# Mutating a minibinder against an LptE family protein

One tyrosine stands out at this target site, because most of its neighbors are charged or polar and several are arginines. A binder can offer it flat, greasy contact, but must also reckon with the positive charge around it. The target is an LptE family protein from Planctomycetota, and the sequence shown may be only one domain of it.

Target sequence: MRSHLHTMIQILGILLASGCQGLGYSDKPVYYDQVRTVCIQTFENRTFYRDLEFELTAALARRIEAHTPYKIVSDPDRADSVISGQIMEVSQMALSVDPSTGRVEESDLCIKAVVNWKDLRSGQLLLNSQPVEASASRSIVAGQELGYASRLAANRLAQRIVQLMEKPW

The starting binder was a 79-residue minibinder.

Starting binder sequence: DLEQFERQLRRRGRFSDEEIEFYKRLYEAYQEKKGVDFEALSPEELDDLLDELYVFADYYADKDPDLDYDDIVRIFEDQ

The predicted pose of the binder on its target:
Amino acid sequence: MRSHLHTMIQILGILLASGCQGLGYSDKPVYYDQVRTVCIQTFENRTFYRDLEFELTAALARRIEAHTPYKIVSDPDRADSVISGQIMEVSQMALSVDPSTGRVEESDLCIKAVVNWKDLRSGQLLLNSQPVEASASRSIVAGQELGYASRLAANRLAQRIVQLMEKPW
Amino acid sequence: DLEQFERQLRRRGRFSDEEIEFYKRLYEAYQEKKGVDFEALSPEELDDLLDELYVFADYYADKDPDLDYDDIVRIFEDQ
Repeated sequence: MRSHLHTMIQILGILLASGCQGLGYSDKPVYYDQVRTVCIQTFENRTFYRDLEFELTAALARRIEAHTPYKIVSDPDRADSVISGQIMEVSQMALSVDPSTGRVEESDLCIKAVVNWKDLRSGQLLLNSQPVEASASRSIVAGQELGYASRLAANRLAQRIVQLMEKPW
Repeated sequence: DLEQFERQLRRRGRFSDEEIEFYKRLYEAYQEKKGVDFEALSPEELDDLLDELYVFADYYADKDPDLDYDDIVRIFEDQ
């Protein structure tokens, strides 16, 4: 696949994240310094939403590289740590319904998962079956697609996971 | 304000004029659809918005690799 649009979009995501850190926000994240590299194992997808685990993996890799000091490696034998987990549930909830037809006009798609992050050198679980969830809405009447909402929810789920990679207070 | 948004993008120095116009058009369309007051957004809220615009563009670029910037803006405006 080739498109200058894809390349430019990915570069923008990285630059925006760096800009946030450079603006002197009130909270500075603190990260575990005994880990330098992370391998992302594709989450087990226990849902009927095909390819959601790959969308999550891509979003997570992108956000880890943009927002954390960690480097992604593909070989778990070369990694200091591993992130893994399970996508447990995807649900949809009607937000509004046309009273004359009964058709859903807006819906919310919610993804629920559990996340593990293990320091492979010490055996310490930095995250241990930590529940995470994220959601995205769409306007069905405006023609917004389920696939877009799914990808947005997966991206927001990746954001929640990266937030958990920060040391607690 | 759109001019301030453009200045922030240009200050980061990695965007072509075409890229800047693309994200300006998405940003304007988003404001019209959602009634967002740009002056009220915190820097964190602005970054979340830009993330949302990124995901939209990424989804349609993956769905149909032949789409250009104008096509994706038009899809966004129609939705």

The tyrosine is target Y148. Around it lie target R151, R156 and R63, along with E145, L152, N155 and Q159. In the starting complex, the binder's third helix covered most of this surface. Binder V55, F56 and Y59 packed against Y148, while acidic binder residues paired with the arginines: D51 with R63, E52 with R156, and D58 and D62 with R151. Binder K63 paired with E145. Binder Q79, at the chain's end, reached the loop at G143 and Q144.

All structures and effects described here were computed, not measured; they are likely, but unverified. Each mutant was compared with the reference, meaning the best design up to that point.

## Y54D

After Y54D, the binder likely binds about as before, and the reference stayed unchanged. Y54, on helix 3, had packed on target I9 and R62. The aspartate kept the contact with I9, lost the one with R62, and formed a hydrogen bond to H6. Nearby, binder D48 gained a salt bridge with R63. These new polar contacts may have offset the lost packing.

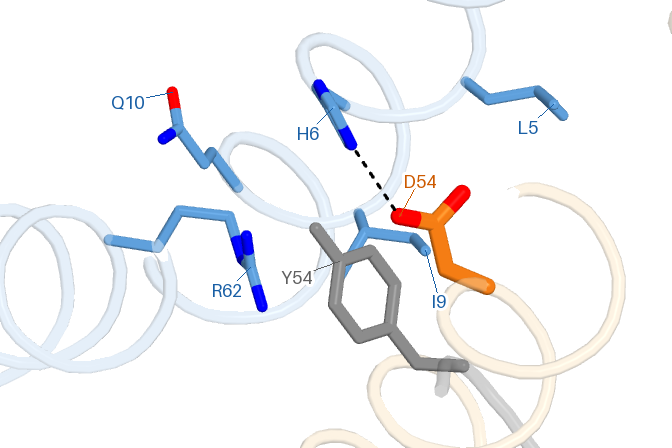
Close-up of Y54D, with the old side chain in gray, the new one in orange and target residues in blue, including I9, H6 and R62. These views use one predicted model apiece and draw its polar contacts as dashes; some don't hold up in repeat predictions, and the text doesn't count them.

## Y59T

As a result of Y59T, predicted affinity decreased greatly, and the reference stayed unchanged. Y59, on helix 3, had hydrogen-bonded to target E145 and packed on E145, G147, Y148 and R151. The model could not place the threonine's contacts with confidence. Threonine is smaller and has no aromatic ring, so it probably could not replace the broad surface that tyrosine had offered Y148 and its neighbors.

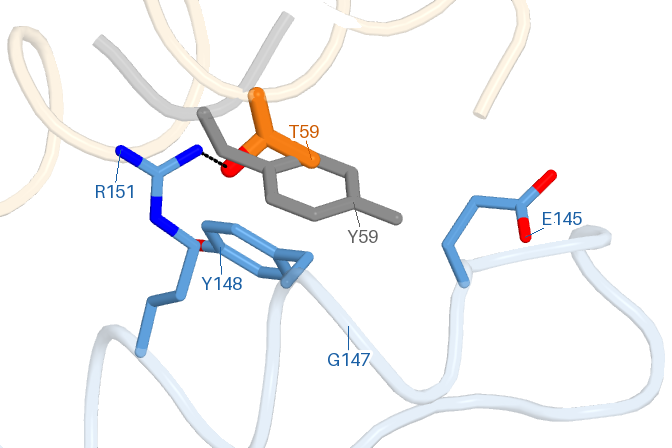
Close-up of Y59T beside target residues E145, G147, Y148 and R151.

## D51I

The D51I mutant's predicted affinity for the target increased, and it became the new reference. D51, on helix 3, had formed a salt bridge with target R63. Isoleucine gave up that charge pairing but packed on R63, N155 and Q159. The modelled pose also shifted: binder D48 gained a backbone hydrogen bond to R156 and a salt bridge with R160, while Q79 exchanged its packing on G143 for a hydrogen bond to Q144. The wider nonpolar contact at position 51 may have been worth more than the single charge pair.

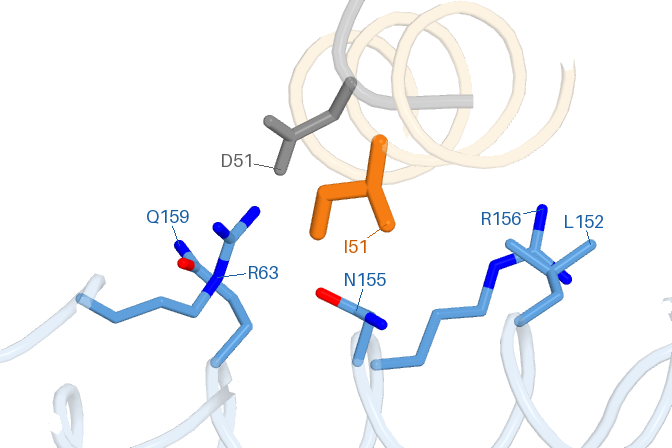
Close-up of D51I beside target residues R63, N155 and Q159.

## E44D and Y59L

If this reference is edited by E44D and Y59L together, it is predicted to bind far less strongly; the reference was kept. E44, on helix 3, had only a slight contact with target R160, and D44 had an equally slight one with Q163. L59 still packed on Y148 and R151 but lost the hydrogen bond to E145 and the packing on E145 and G147. Elsewhere, binder F56 lost its packing on Y148, K63 its salt bridge with E145, and Q79 its hydrogen bond to Q144. Leucine is greasy but neither aromatic nor able to hydrogen-bond through its side chain, which may have contributed, though the pair was not separated.

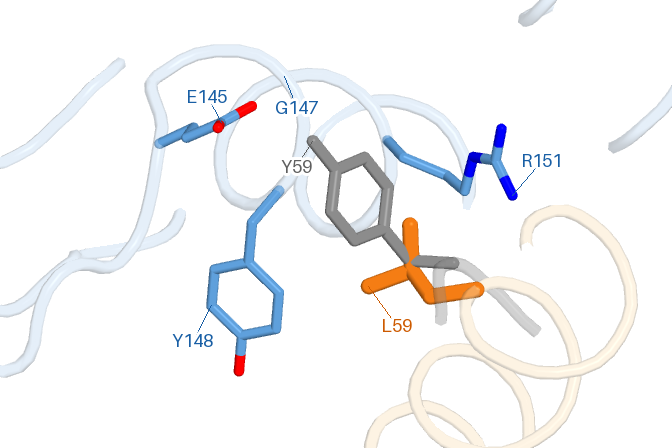
Close-up of Y59L beside target residues E145, G147, Y148 and R151.

## D47Q and Y59F

The D47Q and Y59F mutations together compromised predicted affinity for the target, and the reference stayed in place. F59 kept the packing on E145, G147, Y148 and R151 but lost the hydrogen bond to E145. On the same helix, D47 had hydrogen-bonded to target Q159; Q47 packed on Q159 and hydrogen-bonded to Q163 instead. Binder R12 also gained a hydrogen bond to the backbone of L15. Phenylalanine lacks tyrosine's hydroxyl, so the missing polar contact may have mattered, but the change at position 47 could share the blame.

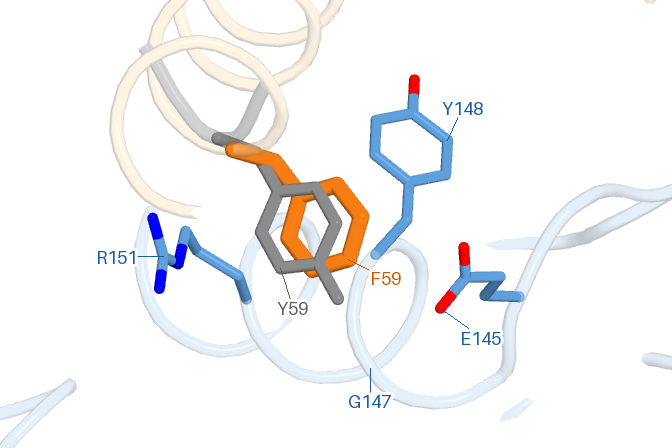
Close-up of Y59F, with the old binder laid onto the new pose, beside target residues E145, G147, Y148 and R151.

## I51Q

In simulations of the complex with the target, the I51Q mutant was predicted to bind less favorably than the reference, which was retained. I51 had packed on target R63, N155 and Q159. Glutamine kept only the packing on R63 and added a hydrogen bond to R62. Around it, binder D47 packed on H67, and D48 exchanged its contacts with R156 and R160 for a salt bridge with R63 and a hydrogen bond to Q159. Y54 lost a hydrogen bond to R62. With this mutation tested alone, the likely lesson is that a polar side chain gave up nonpolar contact that the new hydrogen bond did not repay.

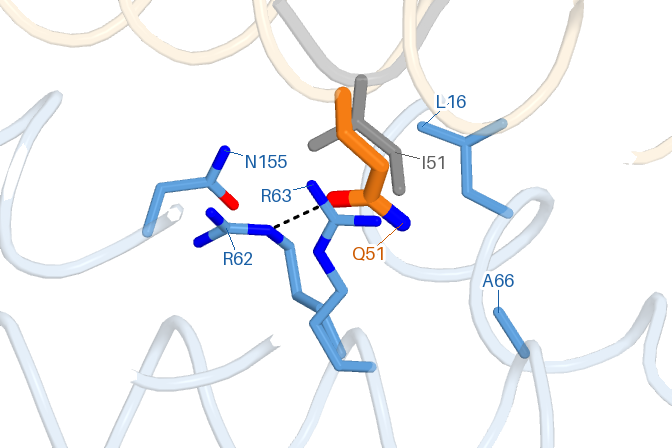
Close-up of I51Q, with the old binder laid onto the new pose, beside target residues R62, R63 and N155.

## R12Q and Y59S

After R12Q and Y59S, the binder likely binds far more loosely, and the reference did not change. R12, on helix 1, had made no lasting contact with the target. Y59, in the reference, had its hydrogen bond to E145 and its packing around Y148. Neither replacement could be placed reliably in the model. Serine is small and lacks a ring, a plausible source of loss, although the paired mutation leaves the shares unknown.

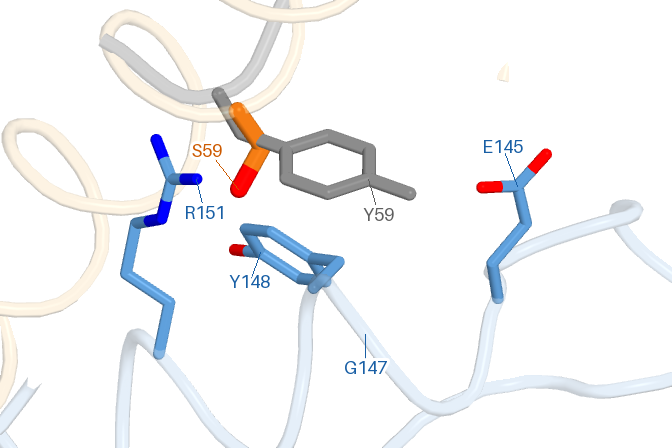
Close-up of Y59S, laid onto the earlier design's pose, beside target residues E145, G147, Y148 and R151.

## R12E and D68S

As a result of R12E and D68S, predicted affinity increased, and this double mutant became the new reference. Position 12 is on helix 1 and position 68 is in a loop; neither residue held a steady target contact before or after. The modelled pose shifted, however. Binder D47 gained a salt bridge with R63, and D48 gained a hydrogen bond to Q159 while losing its contacts with R156 and R160. Q79 lost its hydrogen bond to Q144. The contacts do not settle why the pair was predicted to help, nor which mutation mattered.

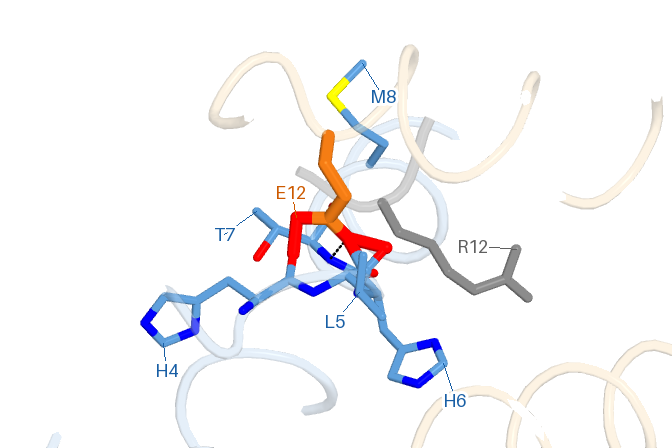
Close-up of R12E, with the old binder laid onto the new pose, beside target residues H4, L5, H6, T7 and M8.

## Y59H and Q79S

The Y59H and Q79S mutant's predicted affinity for the target decreased greatly, so the reference remained. H59 kept its packing on Y148 but lost every contact with E145, G147 and R151. At the chain's end, Q79 had packed on target A142, G143 and Q144, whereas S79 made only a faint contact with A142. The pose shifted as well. Both positions lost contact surface, which may explain the drop without showing how much each contributed.

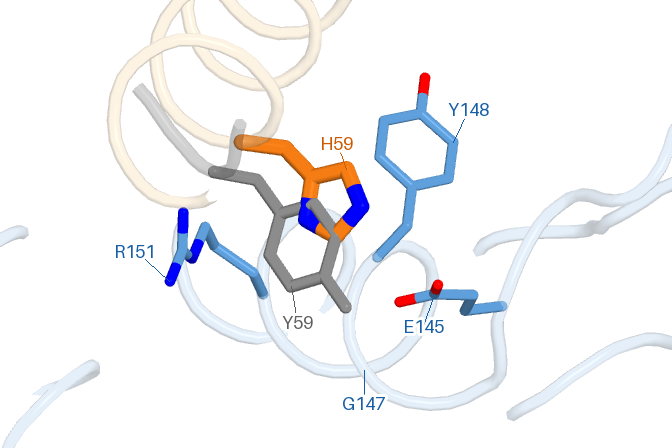
Close-up of Y59H beside target residues E145, G147, Y148 and R151.

## L9F and R14M

If this reference is edited by L9F and R14M together, it is predicted to bind far less strongly, and it was therefore kept. L9, on helix 1, had no steady contact; F9 packed on target M8 and I11. R14, in the following loop, had brushed H4 and T7, and M14 did the same. In the shifted pose, binder F5 packed on L15 and Y27 on L12. Meanwhile Y59 lost its packing on E145 and R151, and its hydrogen bond moved to E145's backbone. The new greasy contacts may have come at the expense of the Y59 contacts.

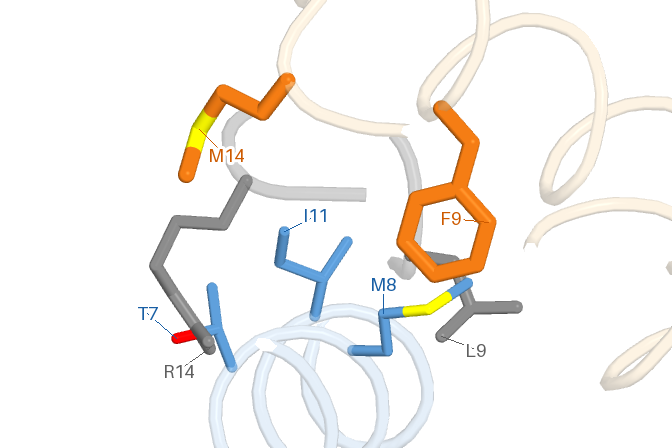
Close-up of L9F and R14M, with the old binder laid onto the new pose, beside target residues T7, M8 and I11.

## E12R and Y60L

The E12R and Y60L mutations together severely compromised predicted affinity for the target, leaving the reference as it was. Position 12 again made no steady contact. Y60, on helix 3, had touched E145 lightly, and L60 did not. The pose shifted: binder D47 lost its salt bridge with R63, D48 its hydrogen bond to Q159, and Q79 its packing on Q144. In return, E44 formed a salt bridge with R160, and D48 packed on R156 and hydrogen-bonded to it through its backbone. These exchanges do not clearly account for so large a drop.

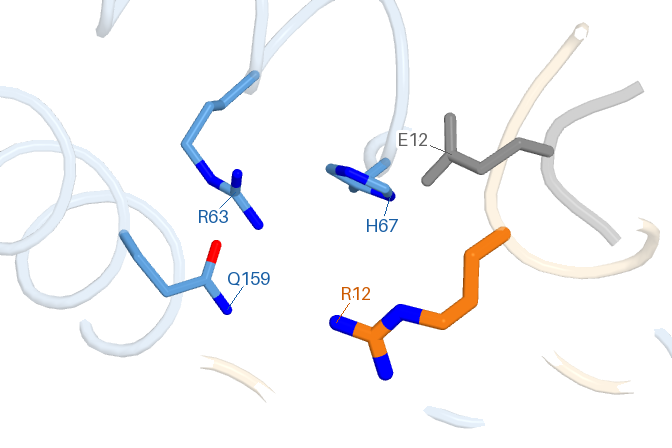
Close-up of E12R, with the old binder laid onto the new pose, beside target residues R63, H67 and Q159.

## Q8Y

In simulations of the complex with the target, the Q8Y mutant was predicted to bind less favorably than the reference, which was retained. Q8, on helix 1, had no steady contact with the target. Tyrosine packed on L15, yet this added contact did not bring a predicted gain. Nothing else in the contacts explains the predicted loss.

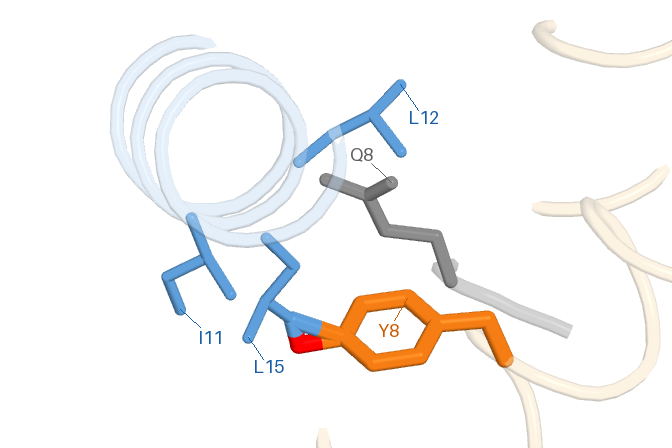
Close-up of Q8Y, with the old binder laid onto the new pose, beside target residues I11, L12 and L15.

## E12L and I51Y

After E12L and I51Y, the binder likely binds far more loosely, and the reference was unchanged. On helix 1, L12 packed on target I11 and L15, where E12 had made no steady contact. On helix 3, Y51 kept the packing on R63 and hydrogen-bonded to H67, but lost I51's packing on Q159. The pose shifted, D47 lost its hydrogen bond to Q159, and Q79 gained one to the backbone of G143. Tyrosine is much bulkier than isoleucine and may have fitted position 51 poorly, though E12L could also have contributed.

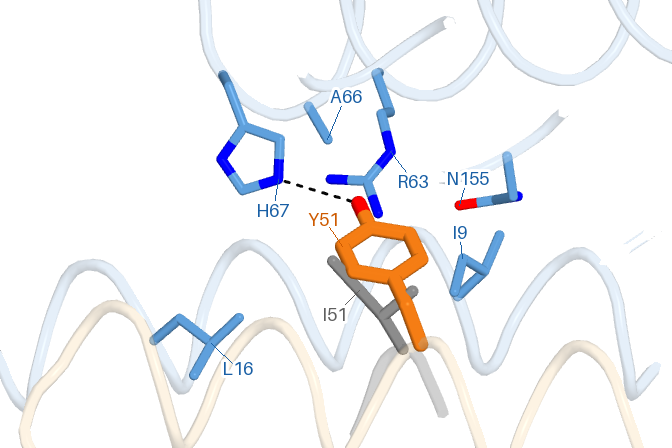
Close-up of I51Y, with the old binder laid onto the new pose, beside target residues R63, H67 and N155.

## E12H and Q79R

As a result of E12H and Q79R, predicted affinity decreased greatly, and the reference stayed. H12 packed on target L15. Q79 had packed on A142, G143 and Q144, but R79 only grazed A142 and Q144. In the shifted pose, binder D48 lost its hydrogen bond to Q159. The weaker contact at the chain's end may have contributed, but the two mutations were not separated.

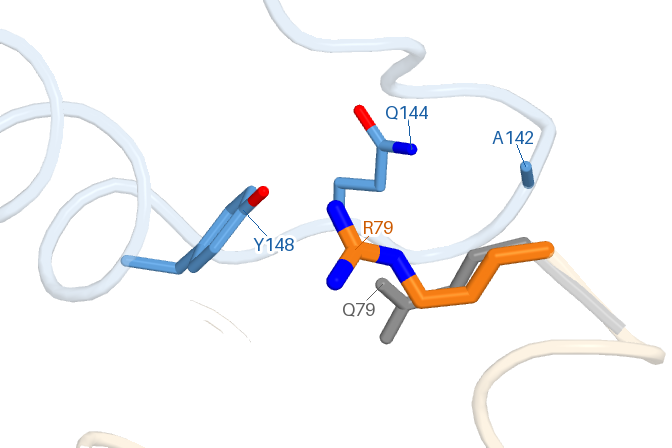
Close-up of Q79R, with the old binder laid onto the new pose, beside target residues A142, Q144 and Y148.

## F56L and D58T

The F56L and D58T mutant's predicted affinity for the target decreased greatly, and the reference was kept. Both positions are on helix 3. L56 still packed on Y148, as F56 had. T58 kept the backbone hydrogen bond to R151 and packed on I9, but lost D58's salt bridge with R151. The pose shifted, and binder F15, E19 and Y23 packed on L15, M8 and L12. Leucine lacks phenylalanine's aromatic ring, which may have mattered beside Y148, but the pair leaves this uncertain.

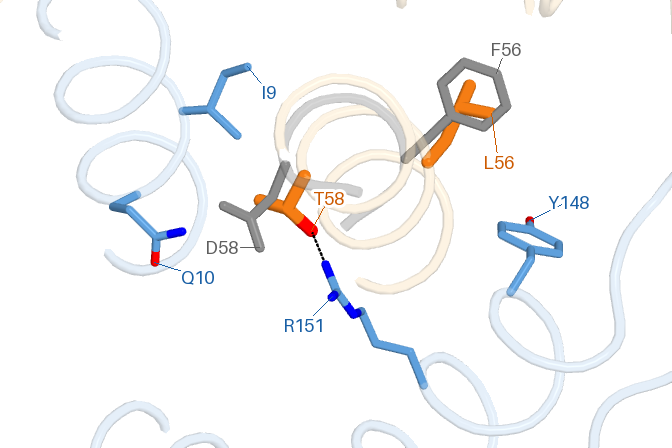
Close-up of F56L and D58T, with the old binder laid onto the new pose, beside target residues I9, Y148 and R151.

## L9F and E12L

If this reference is edited by L9F and E12L together, it is predicted to bind far less strongly; it was not replaced. F9 packed on target L12, and the binder's new leucine brushed L15. With the pose shifted, binder F5, E19 and Y23 packed on L16, M8 and L12. On helix 3, D47 lost its salt bridge with R63, D48 its hydrogen bond to Q159, and Y54 its packing on R62. Greasy contacts on one side may not have repaid the polar ones lost on the other.

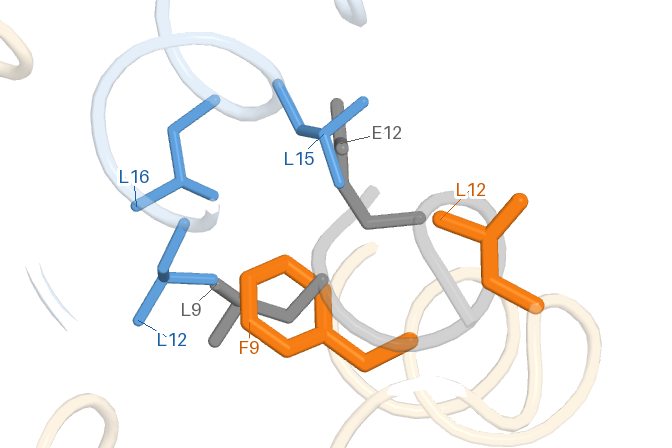
Close-up of L9F and E12L, with the old binder laid onto the new pose, beside target residues L12, L15 and L16.

## D58S and D78N

The D58S and D78N mutations together boosted predicted affinity for the target, and the double mutant became the new reference. S58 kept the backbone hydrogen bond to R151 but lost D58's salt bridge with it. N78, on helix 4, made the same faint contact with A142 as D78. The pose shifted. Both mutations removed a negative charge, yet the contacts do not show why this was predicted to help or which mutation was responsible.

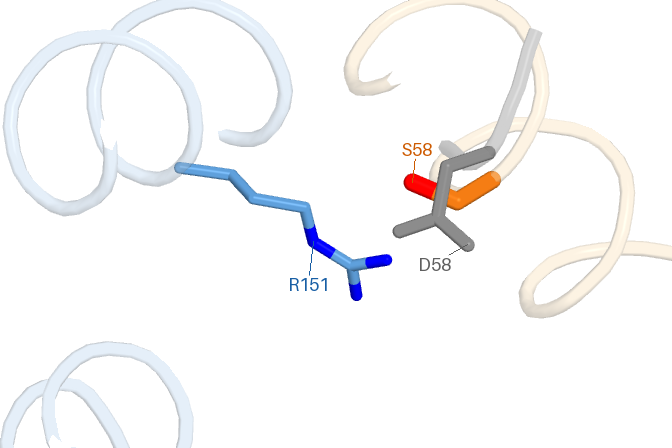
Close-up of D58S beside target residue R151.

## P43Y

In simulations of the complex with the target, the P43Y mutant was predicted to bind about as favorably as the reference, which was left unchanged. P43, on helix 3, had made no steady contact. Tyrosine hydrogen-bonded to H67, while binder I51 lost its packing on R63. The gain and loss may have roughly cancelled.

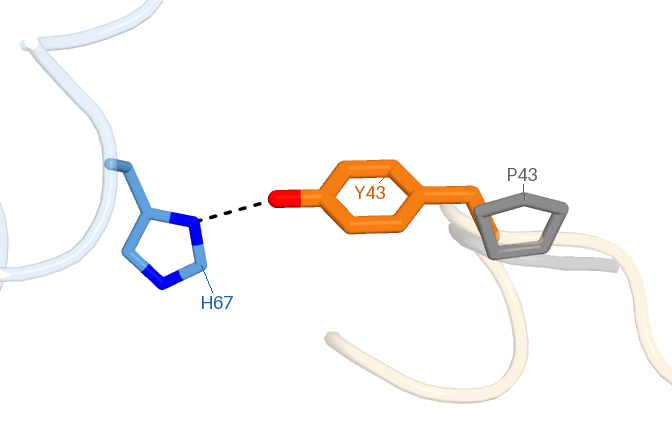
Close-up of P43Y beside target residue H67.

## The final design

The best design overall was the D58S and D78N mutant, which also carried D51I, R12E and D68S. Its predicted affinity was far better than the starting binder's, and the model was confident about its interface.

Final binder sequence: DLEQFERQLRREGRFSDEEIEFYKRLYEAYQEKKGVDFEALSPEELDDLLIELYVFASYYADKDPDLSYDDIVRIFENQ

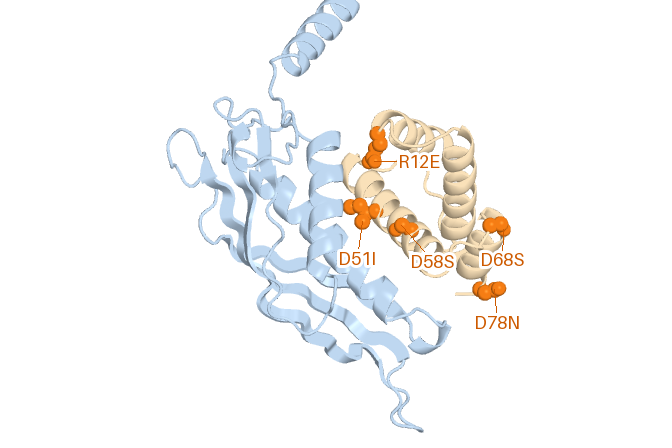
The whole final complex, with the target in pale blue, the binder in pale orange and the side chains that differ from the start as orange spheres.

## What this target wants from a binder

The predictions favor a third helix that combines an aromatic patch over target Y148 with well-placed polar and charged groups around it. Position 59 is the clearest case for tyrosine. Threonine alone brought a large predicted loss, and leucine, serine and histidine did so in pairs. Phenylalanine, also paired, had a smaller predicted loss, which suggests that both the broad ring and the hydrogen bond to E145 count.

Position 51 favors a medium-sized nonpolar side chain facing R63, N155 and Q159. Isoleucine was predicted to improve on aspartate, and glutamine to be worse than isoleucine; tyrosine fared badly in the predictions, but only alongside another mutation. Binder V55 and F56 complete the packing on Y148. V55 was never varied, and F56 only in a pair.

Among the target's arginines, acidic side chains remain useful partners: in the final model, D47 pairs with R63, E52 with R156, and D62 with R151. K63 answers E145. More negative charge is not automatically better, however, since D51I and the pair containing D58S both brought predicted gains while giving up a salt bridge. Position 58 remains unsettled, because the pair containing D58T gave up the same bridge and brought a large predicted loss.

At the chain's end, glutamine at position 79 seems preferable to serine or arginine, though both were tested only in pairs. Positions 43 and 54 appear tolerant of the single mutations tried. On helix 1, the predictions advise against adding greasy or aromatic bulk merely to reach target residues such as L12 and L15: Q8Y alone was predicted to lose affinity, and pairs containing L9F or E12L to lose much more. Glutamate at position 12 belongs to the best design, but its own contribution is unresolved. New contacts are best judged by whether they leave the helix 3 interface intact.